The target is a DUF4242 domain-containing protein from Pseudomonadota, or possibly one domain of it, with the sequence: MPTLYYVQGFRAKGRKLEPDVPQAKKTAEAAIAAAERIALTRAGVWAYSADVDVEADTYDEPKVLFSAGTLPEGLLG

The binder is a nanobody whose starting sequence is: QLQLVESGGGLVQAGGSMRLSCAASRNVVFLTMGWHRQAPGKQRELVAKIYFGETDYADSVKGRFTISRDNTKNTVYLQMNSLKVEDTAVYYCAADFWYLDPQYWGQGTQVTVSS

Co-folded model of the target and the binder:
């Protein structure tokens, strides 16, 4: 089952957070490094991994690899 | 596997209001959640979708329907106001991962609007 790695920043707009489009990364390390860079210019950021079985159309809950700043309520659990 | 269970449908008079709920069995905060509907003899159509705080609506329901979510309960809502007979349909909760078409569907809940 392939693991996919993503990083997503959130931009502050008043009292709300607007999501960036998530960016796919080849490795967990690349996602974390990108998240650390994005954190410098965003209100919040998270990097996560998810297992996706395309043939079975299954989702697992994402595993949080890194997070910083302000994130939407409930995102990290 | 992610399971979606709709509730709240039923019979309502035109001009009335109804709230649908969709309970998810797992955390769905990171997914796009949506409501679709299918009237008899018609194709299923998107009604509303929500991704974090961003929402989008079909033109036919703008100003009357509101999608929202309560992430602490893994639940998505559709508040339907000023209902019309043409809103009669089976309403389905759906979830998609990102750049995919919806992969998970609930079993649907009937909404019937009588004149």

The site spans several target strands and their adjoining loops. At the outset, the binder's CDR1 lies against target W46, Y59, E61, P62, G74 and L75, its CDR2 covers target Q8, F10, P19 and P72, and its CDR3 reaches target V21, P22 and Y59. All structures and binding effects described here are computed estimates that await experimental testing. Every mutation is made in the binder, and each design is built on and compared with the current lead, the best design up to that point.

The first design carries G53->E, at a CDR2 glycine with no stable target contact. Provided this mutation is present, the binder's hold on the target is predicted to tighten. The glutamate rests against target K16, and binder F97 gains contact with target V52. A side chain here probably engages surface that glycine cannot reach, although no salt bridge appears. This design becomes the current lead.

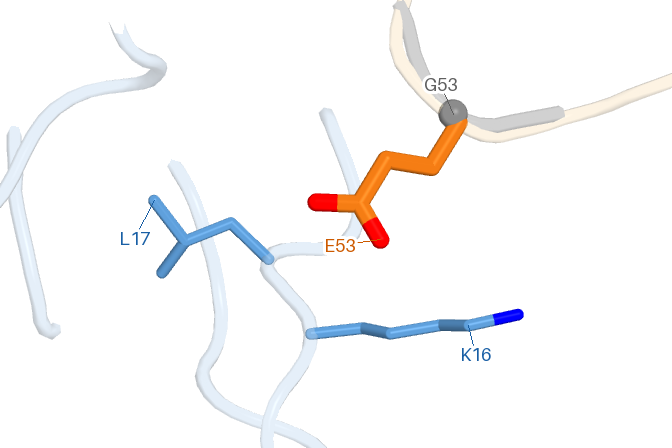
G53->E beside target K16 and L17, with the old residue in gray, the new side chain in orange and target residues in blue. Here and below, any dashes link polar atoms that lie close in one sampled model; the text follows the consensus of the predictions, so the two can differ.

F30->V and W98->K replace two aromatics, the first touching target W46, Y59 and P62, the second target V21 and P22. In predicted binding, the variant is essentially unchanged. Binder V30 trades target Y59 for Y48, while binder K98 only grazes target Y6. Gains elsewhere, including a hydrogen bond from binder E53 to the backbone of target L17, may offset the lost packing. Neither mutation is kept.

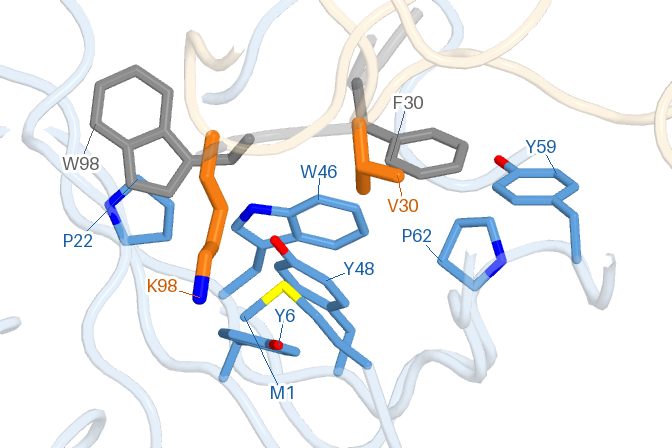
F30->V and W98->K with target Y6, P22, W46, Y48, Y59 and P62.

V29->Q alters a valine lying on target G74 and L75, and F97->W enlarges a ring lying on target V52 and Y59. With both mutations, affinity is expected to fall sharply. No reliable bound arrangement emerges, so contacts cannot explain the loss. Polarity at one nonpolar contact or bulk at the other could be responsible.

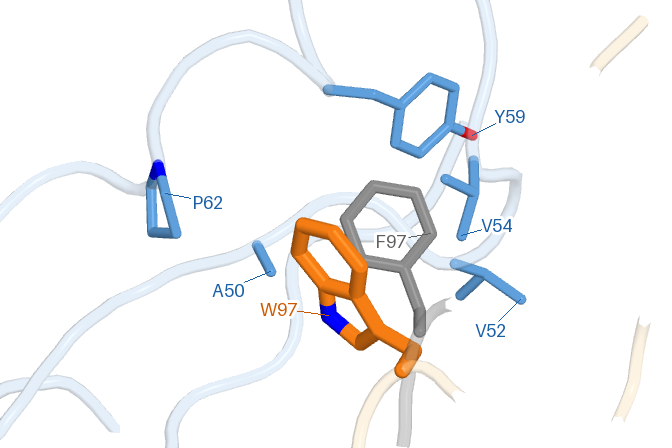
F97->W near target A50, V52, Y59 and P62.

V29->I changes the same valine on target G74 and L75, while W98->D removes the indole from target V21 and P22. Relative to the current lead, modelled affinity decreases, and the binder's placement is uncertain. Exchanging a broad ring for a short acid is the more drastic change and the likelier cause, though it is not tested alone.

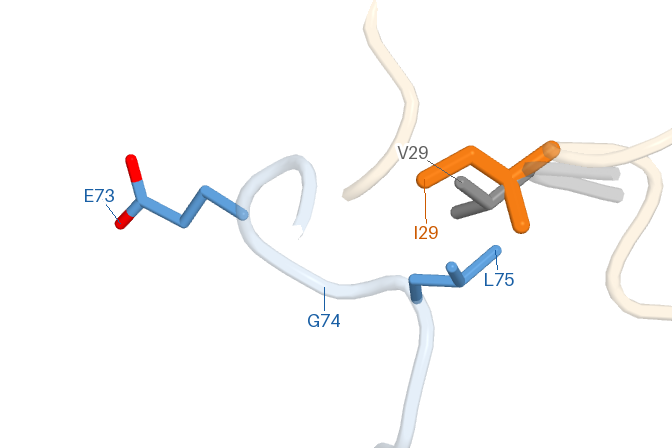
V29->I beside target E73, G74 and L75.

N27->D and Y51->W alter two hydrogen-bonding residues. Binder N27 bonds to target Y59 and G74, while binder Y51 bonds to target Q8 and leans on target P19. The computed result is much weaker binding, without a dependable model of the complex. Aspartate lacks the amide that can donate to a backbone carbonyl, and tryptophan lacks the hydroxyl, so either might disrupt a polar contact.

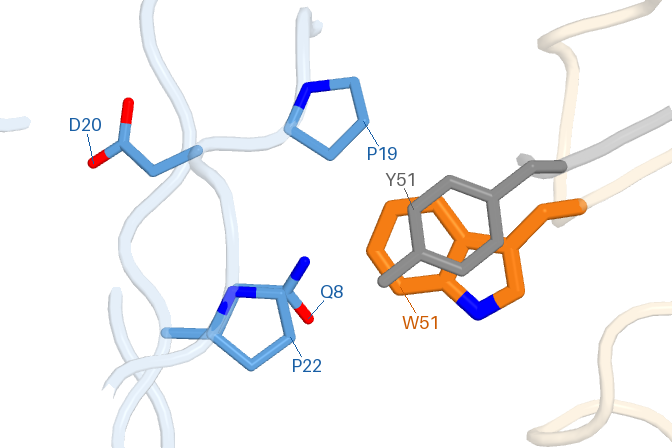
Y51->W near target Q8, P19, D20 and P22.

E54->N neutralizes a residue resting on target P19, and Q103->Y replaces one that skims target V52 and V54. If these mutations were made, binding would be expected to stay about the same. Binder N54 only brushes target E18 and P19, and binder Y103 finds no lasting partner. Neither seems to add useful packing, and the current lead stands.

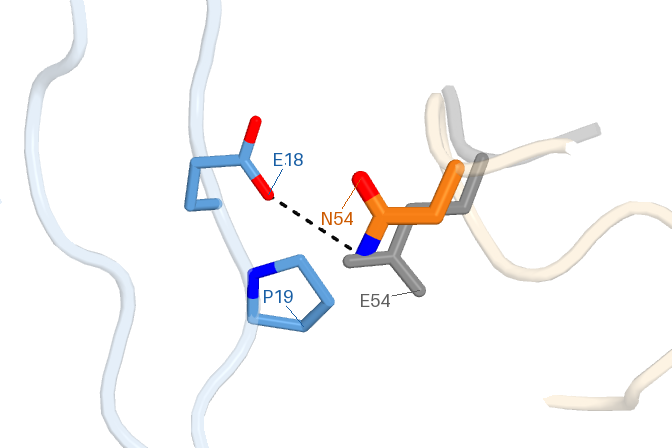
E54->N beside target E18 and P19.

L31->P changes a leucine in slight contact with target Y59, and Y104->A truncates a tyrosine with no consistent contact in the current lead. With this pair present, the binder's hold is predicted to loosen greatly. The complex is too uncertain to interpret, but proline restricts the backbone and may distort CDR1.

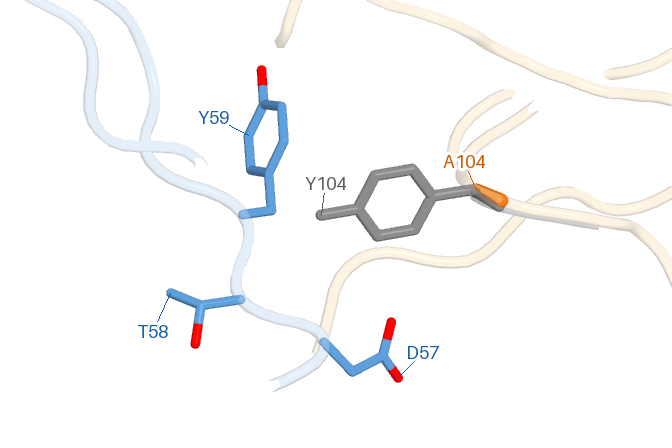
Y104->A, with the variant laid onto the earlier design's pose, near target D57, T58 and Y59.

F30->L removes the ring that meets target W46, Y59 and P62, and Y99->F removes a hydroxyl from a residue without a regular partner. In terms of computed binding, the variant is severely impaired, and it has no trustworthy pose. The cause is unclear, since the earlier design with valine at binder position 30 tolerates loss of that ring.

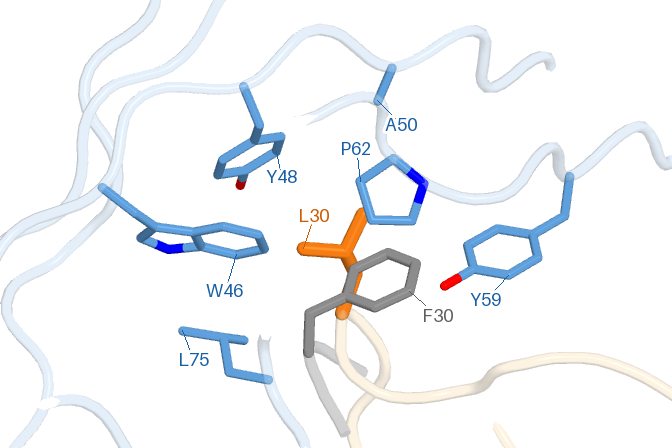
F30->L among target W46, Y48, Y59, P62 and L75.

V29->F enlarges the side chain on target G74 and L75, while E54->V makes the one on target P19 nonpolar. In this event, predicted affinity stays roughly level. Binder F29 keeps the same partners and binder V54 touches target E18 and P19, but binder N71 loses its hydrogen bond to the backbone of target E73. Position 29 apparently has room for a larger hydrophobic group. Neither mutation is carried forward.

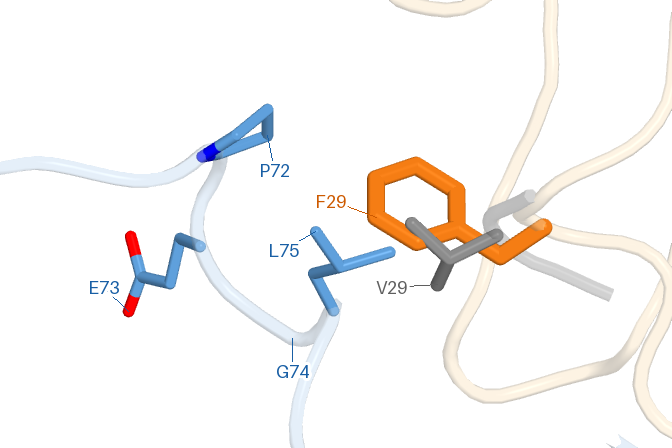
V29->F against target P72, E73, G74 and L75.

Y99->P and P102->L shift a proline within CDR3, replacing two residues that have no persistent target contact. Computed affinity increases over that of the current lead. Binder P99 settles against target Y6 and P22, binder L102 lightly meets target V52 and D57 to Y59, and binder L100 now reaches target L4. Relocating the proline plausibly reshapes the loop to present more nonpolar surface to the strands. Both mutations enter the current lead.

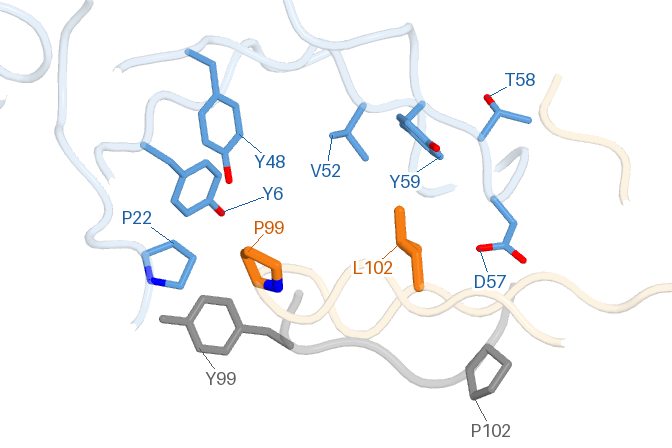
Y99->P and P102->L with target Y6, P22, Y48, V52 and Y59.

E53->L and E54->Y put bulky side chains in place of the glutamates touching target K16 and P19, respectively. The calculation gives much weaker binding. Yet binder L53 contacts target K16 and L17, and binder Y54 lies on target E18 and P19, hydrogen bonding to the former. These contacts do not explain the loss, and they show that a fuller interface need not be a more favorable one.

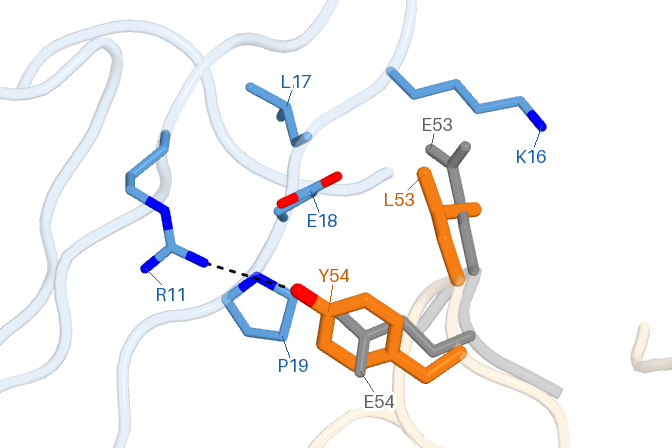
E53->L and E54->Y along target K16, L17, E18 and P19.

F52->L shrinks a residue nestled among target F10, P19, P72 and L75, and L102->G removes a side chain grazing target V52 and D57 to Y59. If both were made, binding is predicted to be badly compromised. No convincing pose is found. Leucine may underfill the hydrophobic patch, and glycine may leave CDR3 too flexible.

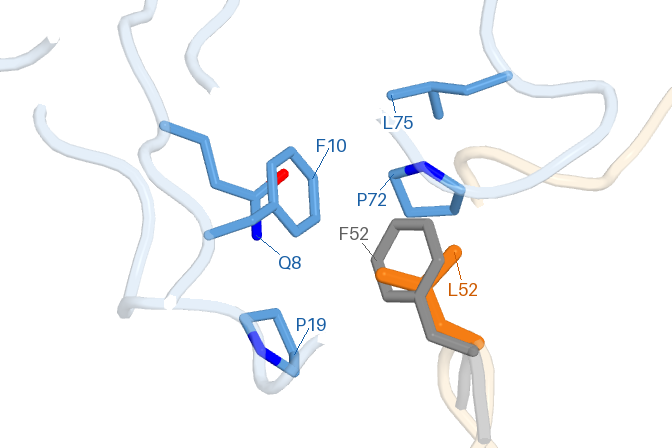
F52->L among target Q8, F10, P19, P72 and L75.

L31->M changes the leucine that brushes target Y59, and E54->V again replaces the glutamate on target P19. Provided both are present, the modelled hold on the target tightens. Each new residue keeps its predecessor's contact, while binder E53 bonds to the backbone of target L17, binder F97 meets target P62 and binder L100 meets target A50. Removing an acid near target E18 may help, but valine brings no net gain in its earlier pairing, so the credit belongs to the combination. It becomes the current lead.

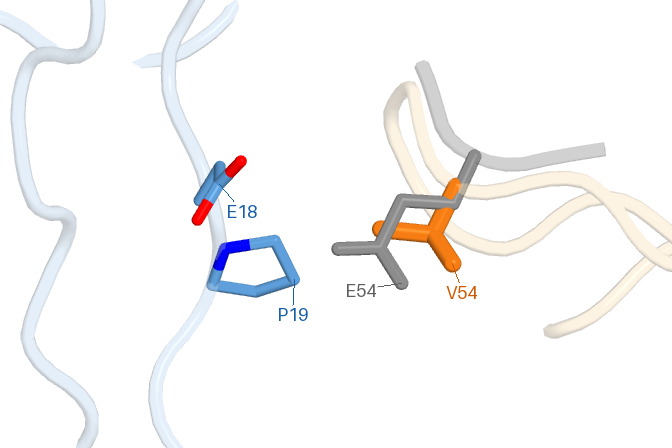
E54->V beside target E18 and P19.

F52->H places a polar ring where phenylalanine meets target F10, P19, P72 and L75, and Y104->L replaces a tyrosine now resting on target Y59. As to predicted binding, the variant is greatly impaired, and its position on the target is unresolved. Both designs that replace binder F52 fare poorly, which suggests that this patch prefers a nonpolar aromatic, although neither isolates the mutation.

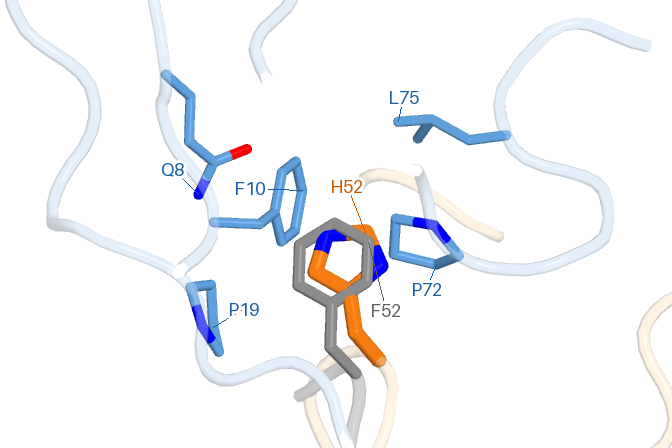
F52->H among target Q8, F10, P19, P72 and L75.

R26->I replaces an arginine lying against target Y59, and F30->W expands the ring on target W46, Y59 and P62. Given these mutations, affinity is expected to decrease. Binder I26 touches target D60 and E61, and binder W30 touches target W46, Y48 and P62. Binder V29, F97 and L100 lose contact with target G74, P62 and A50, respectively, perhaps because the indole displaces neighboring packing.

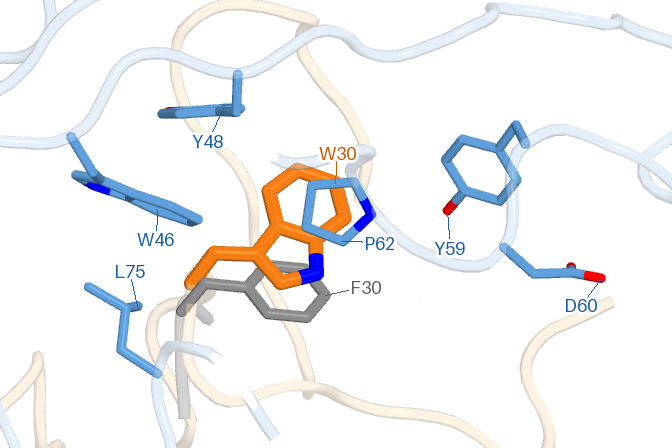
F30->W among target W46, Y48, Y59, P62 and L75.

V29->D introduces a charge where valine meets target G74 and L75, and P99->Y reverts the proline on target Y6. With the current lead as reference, predicted affinity decreases steeply. Binder D29 scarcely reaches the valine's partners, whereas binder Y99 contacts target Y6 and P22 and hydrogen bonds to target Y48. An acid probably suits the nonpolar target loop poorly, and losing the proline's constraint may add to the cost.

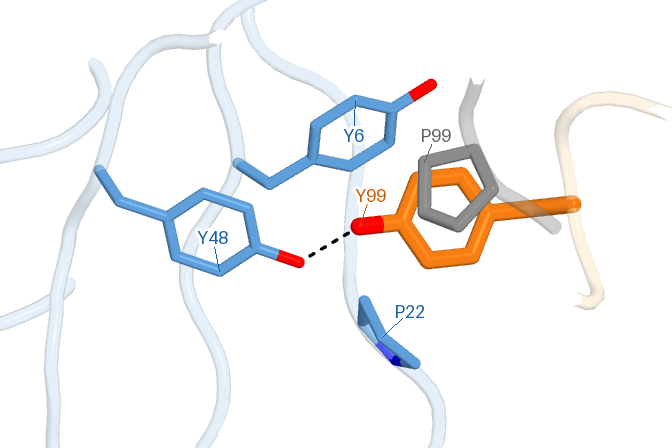
P99->Y near target Y6, P22 and Y48.

V54->A and L100->V shorten two side chains, one on target P19 and the other on target L4, A50 and V52. The computed outcome is weaker binding. Binder A54 only skims target P19, and binder V100 retains target V52 alone. The simplest reading is that one or both are now too short to pack well.

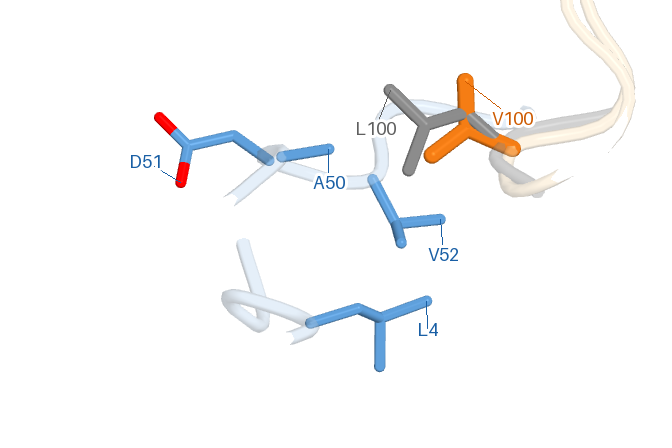
L100->V near target L4, A50, D51 and V52.

F30->Y adds a hydroxyl to the ring on target W46, Y59 and P62, while E53->S shortens a residue that touches target K16 and bonds to the backbone of target L17. If both were made, binding would be expected to improve. Binder Y30 keeps target W46 and P62, and binder S53 preserves the glutamate's contacts, suggesting that charge is unnecessary there. Binder R26 gains a salt bridge with target E61 and a hydrogen bond to the backbone of target Y59, so the benefit may be indirect. The pair joins the current lead.

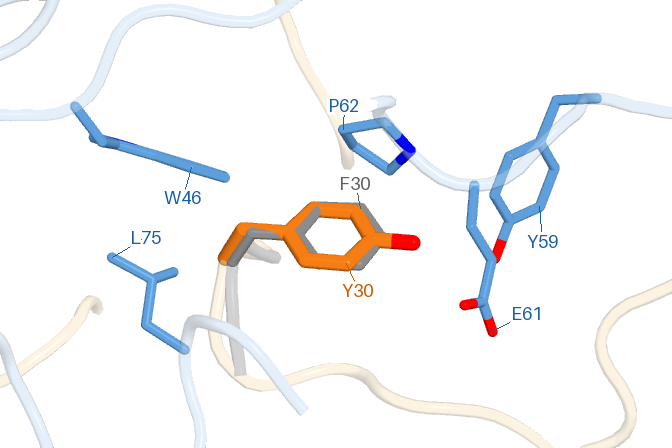
F30->Y among target W46, Y59, E61, P62 and L75.

S53->T adds a methyl group beside target K16 and L17, and Y104->L replaces the ring on target Y59. With these present, the binder's hold is predicted to remain about the same. Both new residues preserve the old contacts, while binder R26 leaves target Y59 and binder N27 bonds to the backbone of target L75. Tolerance of leucine here points to F52->H as the likelier cause of the earlier loss with Y104->L. Neither mutation is retained.

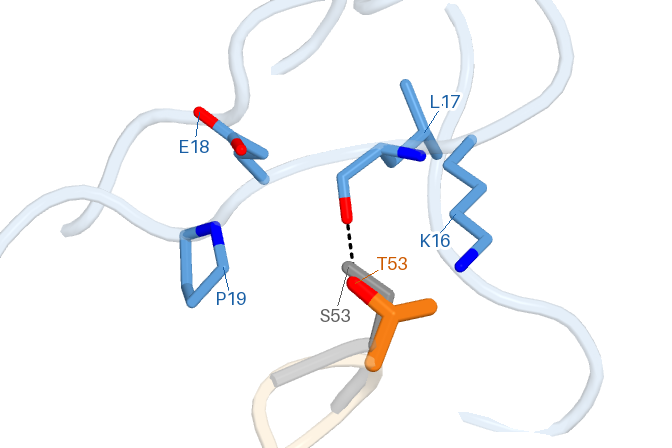
S53->T along target K16, L17, E18 and P19.

The best design overall combines F30->Y, L31->M, G53->S, E54->V, Y99->P and P102->L. It is predicted to bind far better than the starting nanobody, through a confidently modelled interface, and its sequence is: QLQLVESGGGLVQAGGSMRLSCAASRNVVYMTMGWHRQAPGKQRELVAKIYFSVTDYADSVKGRFTISRDNTKNTVYLQMNSLKVEDTAVYYCAADFWPLDLQYWGQGTQVTVSS

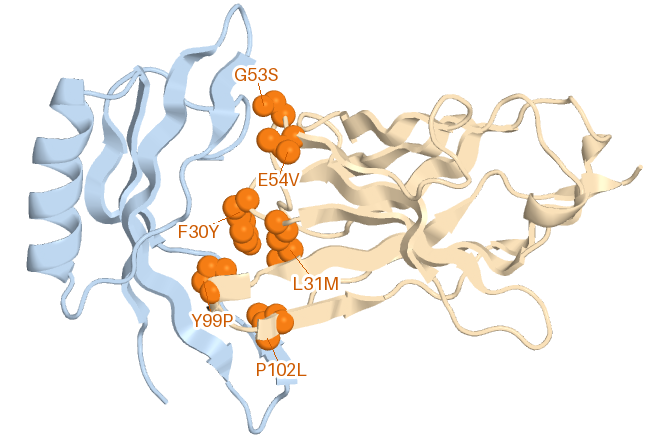
The whole final complex, with the target in pale blue, the binder in pale orange and side chains that differ from the start as orange spheres.

The predictions favor a largely nonpolar interface supported by well-placed hydrogen bonds, although the paired mutations make most single-position preferences tentative. In CDR2 they favor phenylalanine at 52 against target F10, P19, P72 and L75, with binder Y51 bonded to target Q8. Binder position 53 suits a polar side chain that can touch target K16 and bond to the backbone of target L17, and position 54 suits valine on target P19. In CDR1 they favor a hydrophobic residue at 29 against target G74 and L75, tyrosine at 30 against target W46 and P62, and arginine at 26 within reach of target E61. In CDR3 they favor phenylalanine at 97 against target Y48 and P62, proline at 99 on target Y6, leucine at 100 reaching target L4 and A50, and leucine at 102 on target Y59, which also accepts tyrosine or leucine from binder position 104.

The same predictions argue against a smaller or more polar replacement for binder F52, polar or acidic residues at 29, aspartate at 27 or 98, proline at 31, tryptophan at 30, 51 or 97, and leucine at 30 combined with phenylalanine at 99. They also disfavor bulky residues at 53 and 54 together, and shortening the nonpolar side chains at 54 and 100.